# Mutating a minibinder against a mucin-binding protein

One isoleucine, on a strand of a mucin-binding protein from Lactobacillaceae, lay against all three helices of a 65-residue minibinder. Around it, the target offered a surface of strands and loops, with charged residues toward the edges.

The target, possibly a single domain of the protein: TGYTANPEKVAEETVTSDTKDTSVTINYTKNSDTPVPFDPSNENMYKEITRTIIINMPDQGSQTKLQTVKFTREDKNHNAGYTDPVTGKTTLNAWHIVNGVATTGTWTEFNAPQVEGYTPTPDTVSAETVTPETKDVSVIISYSRNDIPKTPSDADKYTPEGQDVHTKPGVVPPAENGIKNKDDMPSGT

The starting binder: MSEEEKIKKAKAANAYLRELQELVKSGKINEEEFNERFKEFLKRFGVKHLSERQFKKIVKAFFQQ

Co-folded model of the target and the binder:
Amino acid sequence: TGYTANPEKVAEETVTSDTKDTSVTINYTKNSDTPVPFDPSNENMYKEITRTIIINMPDQGSQTKLQTVKFTREDKNHNAGYTDPVTGKTTLNAWHIVNGVATTGTWTEFNAPQVEGYTPTPDTVSAETVTPETKDVSVIISYSRNDIPKTPSDADKYTPEGQDVHTKPGVVPPAENGIKNKDDMPSGT
Amino acid sequence: MSEEEKIKKAKAANAYLRELQELVKSGKINEEEFNERFKEFLKRFGVKHLSERQFKKIVKAFFQQ
Repeated sequence: TGYTANPEKVAEETVTSDTKDTSVTINYTKNSDTPVPFDPSNENMYKEITRTIIINMPDQGSQTKLQTVKFTREDKNHNAGYTDPVTGKTTLNAWHIVNGVATTGTWTEFNAPQVEGYTPTPDTVSAETVTPETKDVSVIISYSRNDIPKTPSDADKYTPEGQDVHTKPGVVPPAENGIKNKDDMPSGT
Repeated sequence: MSEEEKIKKAKAANAYLRELQELVKSGKINEEEFNERFKEFLKRFGVKHLSERQFKKIVKAFFQQ
């Protein structure tokens, strides 16, 4: 991640250039600026922000799900910014979603696959809003075998709620670590 | 695969990844060493046919977290 934050801040004068009549006058003056071509290998012009979910299913092997939000500074003319030829100052365009206008994206909710006889931890990876400043993250979904009572007296001592927690995540908030921390569940992150 | 083998494989995969996460968090593994360990994880337990780009994204996510 050797890329340092852009030493020159994004100039404010591009924020309102999309307003109608006033923007046309300002844009004519700025249209004499030197364009800075978009370069998708430049991390200050294009970036992909990824949540990686590794699902270690006991019967199907480890599966990997990538949820990627793509941000770009590319405009319709394929430039990422403009340089004022008088001052030499470069102003980069604002970040937005590739093929869109939104300035944020979403990693959507991911529900762990059901595997009969096993309980996933976590059972849900929450939806998250993603900005250009969001860091890549990873989540590991681990599976533990459900408890199978061998002696009736031991089973009678427990409230039988561990077996009833197979309900889908829409009923249980995703942030409840304690509900899924049964004796045979690893708790590390 | 037998049920016992499925349980053993699931436990091994979970333990392998947990160890890697701890090594990264503690600073005891660099990115090159992580790359080699994660390739072995995928060979032993995992998803095949990851592109080079996908692999690099996964490594970046683990190493940065």

That isoleucine was the target's Ile54, and the binder met it with Leu17, Phe38 and Phe62. Each trial made one mutation in the current lead, meaning the best design so far. Nothing was measured: every structure and outcome here is a computed prediction.

Trial 1. Phe62, on helix 3, rested against the target's Ile54 and Ser138 and was mutated to Met. With Met in place, predicted binding was weaker than for the starting design. The variant could not be placed reliably on the target. A flexible chain may cover Ile54 less well than a flat ring.

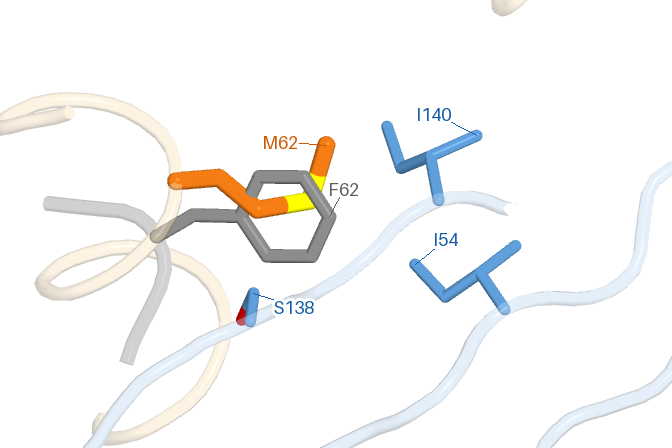
Phe62 to Met, with the old side chain in gray, the new one in orange, and the target's Ile54, Ser138 and Ile140 in blue. Dashes in these pictures mark polar contacts in a single prediction; a bond that most other predictions lack is treated as absent in the text.

Trial 2. Val47 to Leu changed a loop residue that touched the target's Gln63 and shared a backbone hydrogen bond with its Ser62. The computed verdict was detrimental, and the binding position became uncertain. Valine favors an extended backbone, which may have suited that pairing.

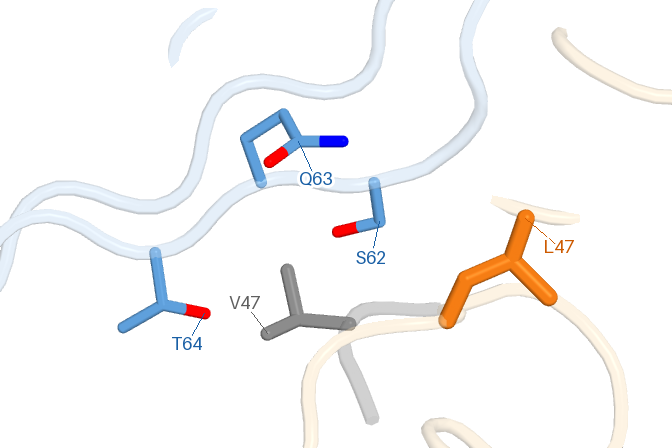
Val47 to Leu, overlaid on the earlier pose beside target residues Ser62, Gln63 and Thr64.

Trial 3. Ile7, on helix 1 against the target's Tyr118 and Arg145, became Met. Here is what that did: it lowered predicted affinity. No dependable arrangement emerged, but another greasy side chain was apparently no substitute at this spot.

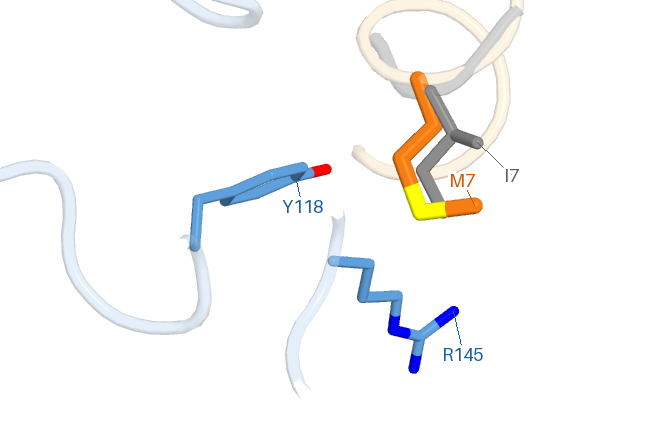
Ile7 to Met, overlaid on the earlier pose near target residues Tyr118 and Arg145.

Trial 4. Gln54 to Met altered the helix 3 residue lying against the target's Leu66. The variant's predicted affinity sank below that of the current lead. Methionine would seem a natural partner for leucine, and with no trustworthy complex to inspect, the loss went unexplained.

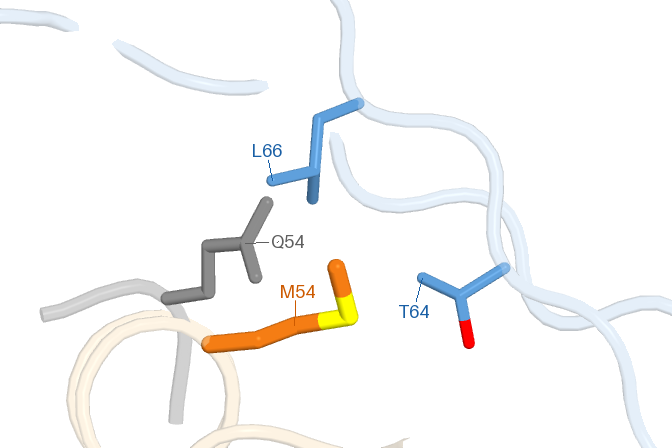
Gln54 to Met, with target residues Thr64 and Leu66.

Trial 5. Lys57, on helix 3, was changed to Arg. The lysine had leaned on the target's Glu48, hydrogen-bonded to that residue's backbone and formed a salt bridge with target Asp136. The predicted outcome was a decline, with no settled binding position. Since the charge was preserved, the bulkier tip of arginine may have been the problem.

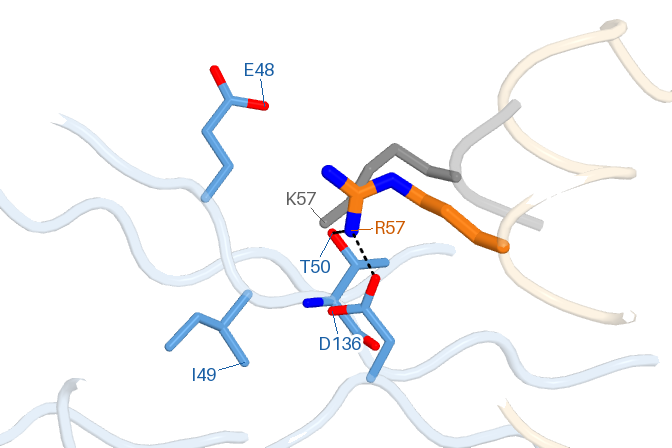
Lys57 to Arg among target residues Glu48, Ile49, Thr50 and Asp136.

Trial 6. Arg18 to Asn shortened a helix 1 residue that only grazed the target's Ser142. With Asn in place, modelled binding was weaker than for the current lead, and the binder's placement was unclear. So faint a contact hardly explains this, though asparagine's poor fit in helices might.

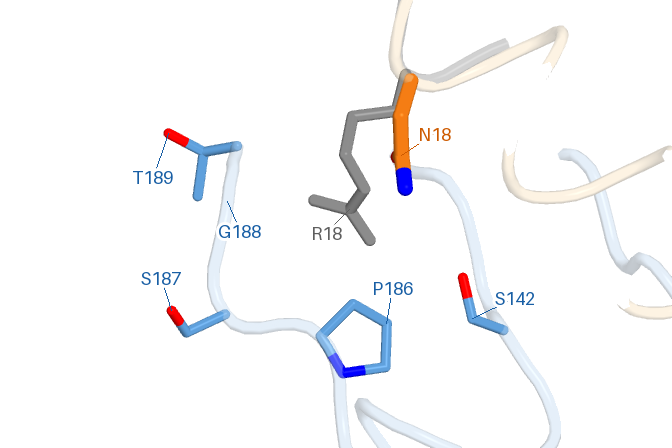
Arg18 to Asn, overlaid on the earlier pose with target residues Ser142 and Pro186 through Thr189.

Trial 7. Phe62 to Glu put a charge where the ring had met the target's Ile54 and Ser138. The prediction came back as detrimental, without a reliable complex. Together with the Met result, this suggested that the patch prefers a large aromatic partner.

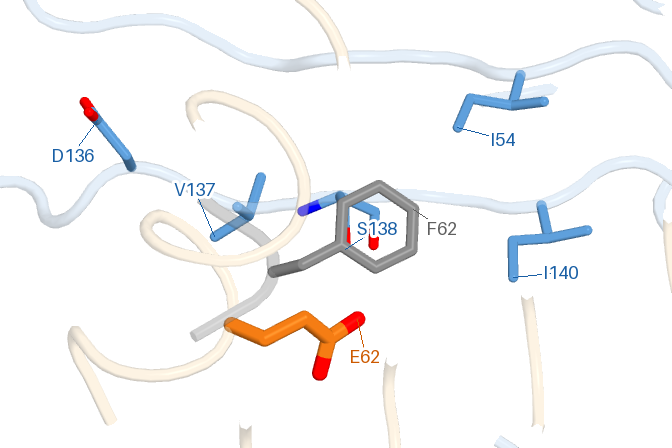
Phe62 to Glu, overlaid on the earlier pose near target residues Ile54, Asp136, Ser138 and Ile140.

Trial 8. Ala61 to Gly removed a helix 3 methyl group that sat against the target's Asp136 and Val137. This raised predicted affinity greatly, and the variant became the current lead. The binder shifted, and the backbones of Gly61 and Ile58 both formed hydrogen bonds with target Ser138. On helix 1, Glu3 gained a salt bridge to target Arg145 and Asn14 bonded to the backbone of target Tyr143, while on helix 3 Lys57 stopped leaning on target Glu48. Glycine usually costs a helix stability, but here it probably let the backbone draw close to the strand.

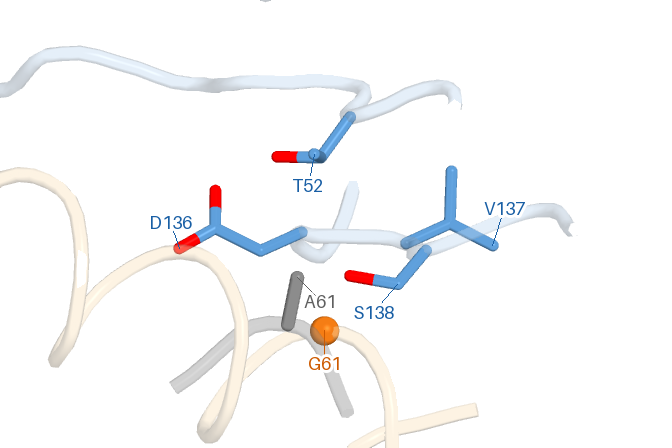
Ala61 to Gly, with target residues Thr52, Asp136, Val137 and Ser138.

Trial 9. Lys6, on helix 1 beside the target's Asp59, became Ile. Predicted affinity fell far below that of the current lead. Ile6 found no stable partner, and the binder moved: Phe38 left target Ile54, and Phe41 and Phe45 lost their hold on target Ser62. A long, positive side chain next to the acidic loop may have helped orient the whole binder.

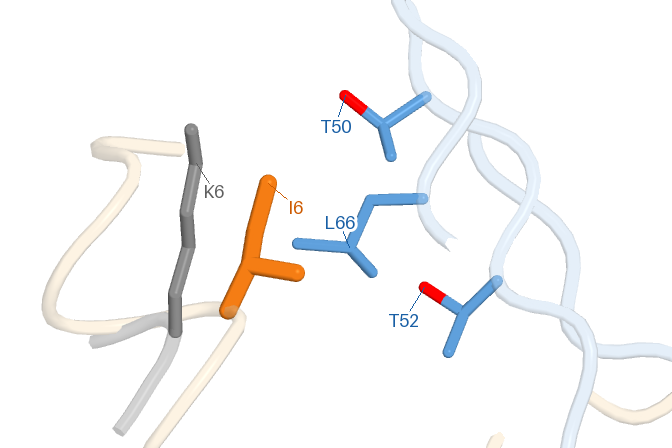
Lys6 to Ile, with the old binder overlaid on the new pose near target residues Thr50, Thr52 and Leu66.

Trial 10. Leu17 to Gln changed the helix 1 residue nestled against the target's Ile54 and Ile140. The computed outcome was a steep decline, and no convincing complex formed. A polar amide was probably a poor match for two isoleucines, whose side chains offer no hydrogen bonds.

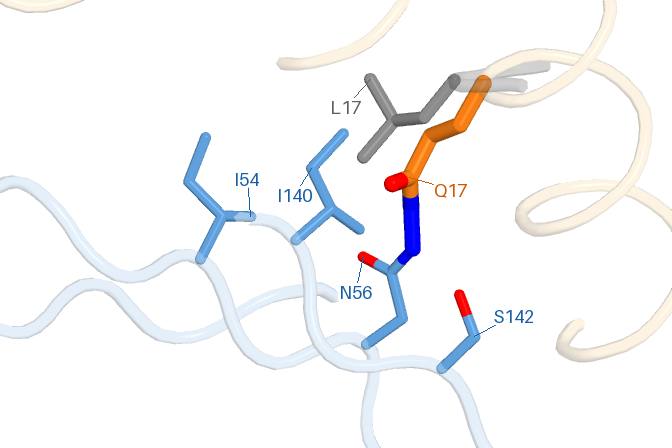
Leu17 to Gln, with target residues Ile54, Asn56, Ile140 and Ser142.

Trial 11. Gln64 to Asn trimmed a residue at the end of helix 3 that touched the target's Lys135 and bonded to the backbone of its Asp136. With Asn in place, predicted binding was stronger, and this became the current lead. Both contacts survived as the binder shifted, Gln65 gained a hydrogen bond to the backbone of target Ser138, and Glu3 settled against target Arg145. The shorter side chain may have allowed a closer fit.

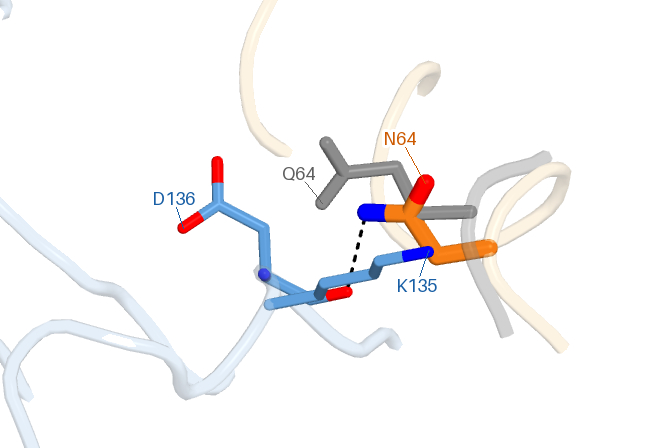
Gln64 to Asn beside target residues Lys135 and Asp136.

Trial 12. Phe45 to Tyr added a hydroxyl to a helix 2 residue whose backbone paired with that of the target's Ser62. The computed verdict was inconsequential, so Phe stayed. The bond persisted, as might be expected of a backbone contact. Glu3 eased off target Arg145 and Ala13 off target Asn56, at no evident cost.

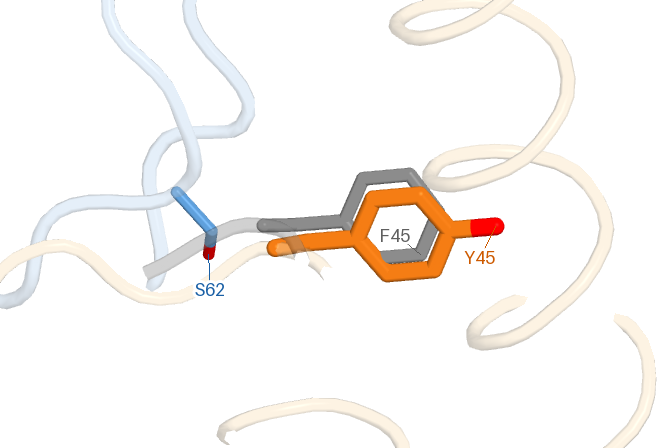
Phe45 to Tyr beside target residue Ser62.

Trial 13. Asn64, in contact with the target's Lys135 and Asp136, became Ser. This left predicted affinity about unchanged, and Asn was kept. Serine still touched target Lys135 but lacked the hydrogen bond, while Lys60 came to rest on target Asp136 and Glu3 lost its packing against target Arg145. The bond from position 64 thus seemed dispensable, or at least replaceable.

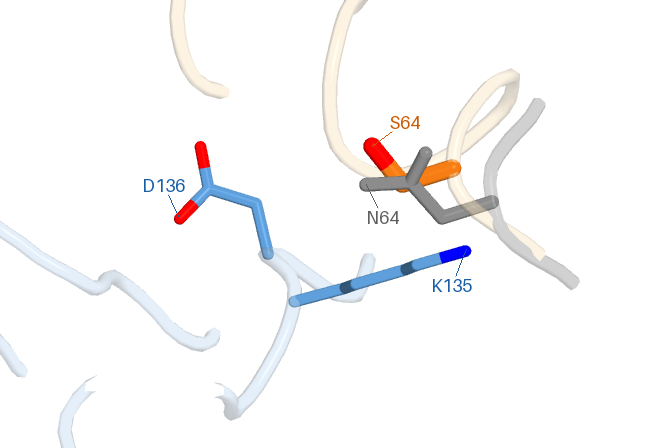
Asn64 to Ser beside target residues Lys135 and Asp136.

Trial 14. Lys57 to Leu replaced a side chain that now lay on the target's Thr50 while bonding to its Glu48 backbone and Asp136. The variant's expected affinity dropped far below that of the current lead, and its position was unresolved. Leucine can make neither polar contact. Since Arg also fell short, both the charge and the slim shape of lysine probably mattered.

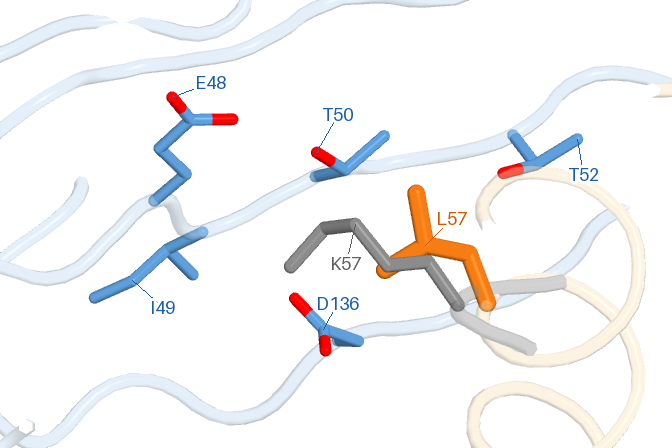
Lys57 to Leu among target residues Glu48, Thr50, Thr52 and Asp136.

Trial 15. Gly61, bonded backbone to backbone with the target's Ser138, was changed back to Ala. The predicted outcome was a large decline, with no dependable placement. This supported the idea that even a methyl group holds helix 3 too far from the strand.

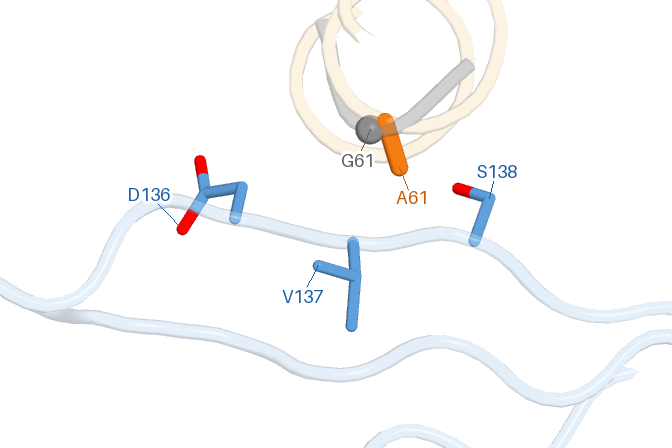
Gly61 to Ala, overlaid on the earlier pose with target residues Asp136, Val137 and Ser138.

Trial 16. Asn64 to Leu swapped the amide that met the target's Lys135 and Asp136 for a hydrocarbon. With Leu in place, modelled binding was far weaker than for the current lead. Leucine only brushed those residues, and the binder shifted, loosening Glu3 and Ile7 from target Arg145 and Ala13 from target Asn56. Taken with Gln, Asn and Ser, this suggested that the charged loop prefers a short, polar neighbor.

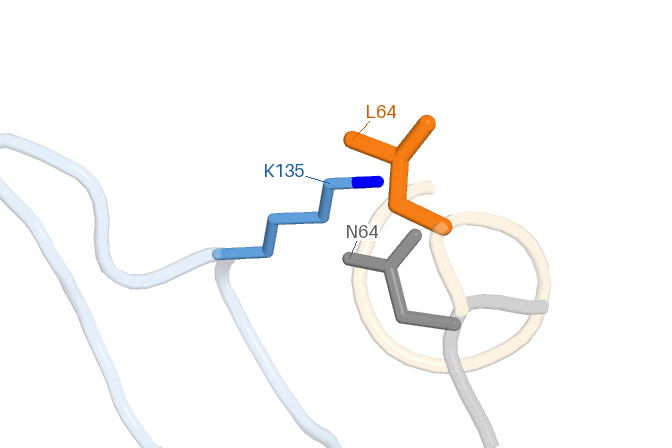
Asn64 to Leu, with the old binder overlaid on the new pose beside target residue Lys135.

Trial 17. Ile7, by now resting on the target's Arg145, became Glu. The computed verdict was beneficial, making this the current lead. Glu7 kept that contact, added a salt bridge to the same arginine and made a backbone hydrogen bond to target Tyr118. A complementary charge may be what Glu offered and Met did not, although Met was tried in an earlier design.

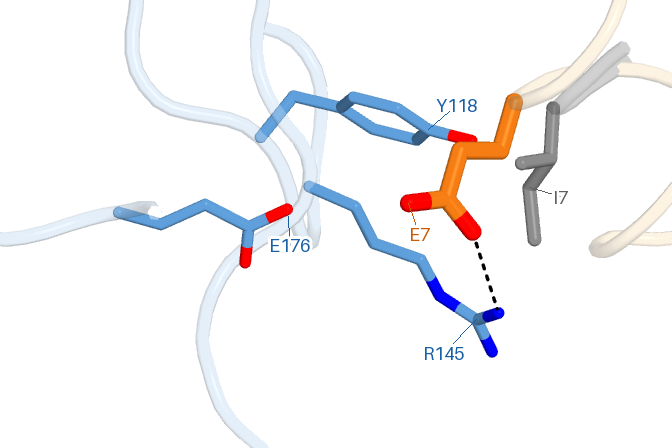
Ile7 to Glu, with target residues Tyr118, Arg145 and Glu176.

Trial 18. Leu50 to Ser changed a loop residue that scarcely reached the target's Thr64. This lowered predicted affinity sharply. Serine made no lasting contact with the target, but so small a loss does not explain the drop. Leucine may have supported the binder's own loop.

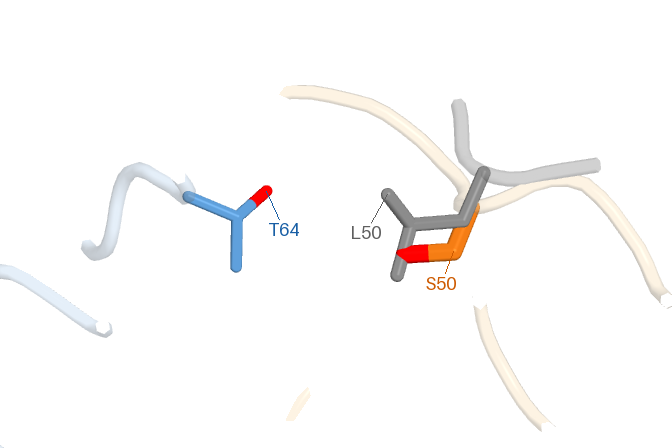
Leu50 to Ser near target residue Thr64.

The best design came from trial 17 and combined Ala61 to Gly, Gln64 to Asn and Ile7 to Glu. It was predicted to bind far better than the start, with a confidently modelled interface.

Its sequence: MSEEEKEKKAKAANAYLRELQELVKSGKINEEEFNERFKEFLKRFGVKHLSERQFKKIVKGFFNQ

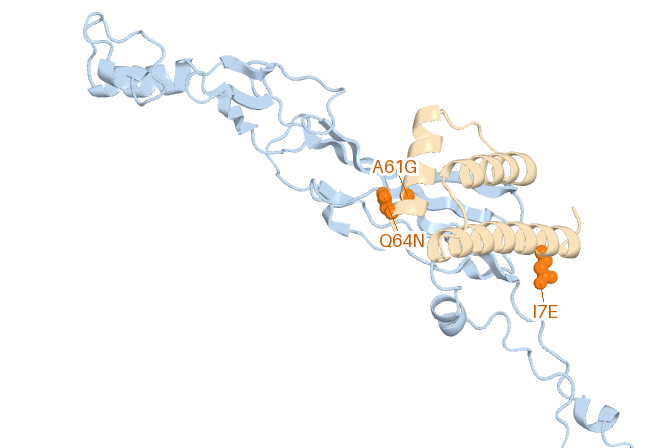
The final complex, with the target in pale blue, the binder in pale orange and the side chains that differ from the start as orange spheres.

The predictions favored a binder with a hydrophobic center: Leu17 and an aromatic Phe62 over the target's Ile54 and Ile140. On either side they favored backbone pairing, with Gly61 against target Ser138 and Val47 against target Ser62, where position 45 accepted Phe or Tyr. Toward the edges they favored matched charges, namely Glu7 for target Arg145, Lys6 near target Asp59 and Lys57 for target Asp136, along with a short, polar Asn or Ser at position 64.

The changes to avoid, by the same predictions, were adding even a methyl at binder position 61, making positions 17 or 62 polar, and putting branched hydrocarbons at 6, 57 or 64. Similar-looking substitutes at 47 and 57 also fared worse, and Arg18, Leu50 and Gln54 were each preferred to the one alternative tried, even though their contacts did not show why.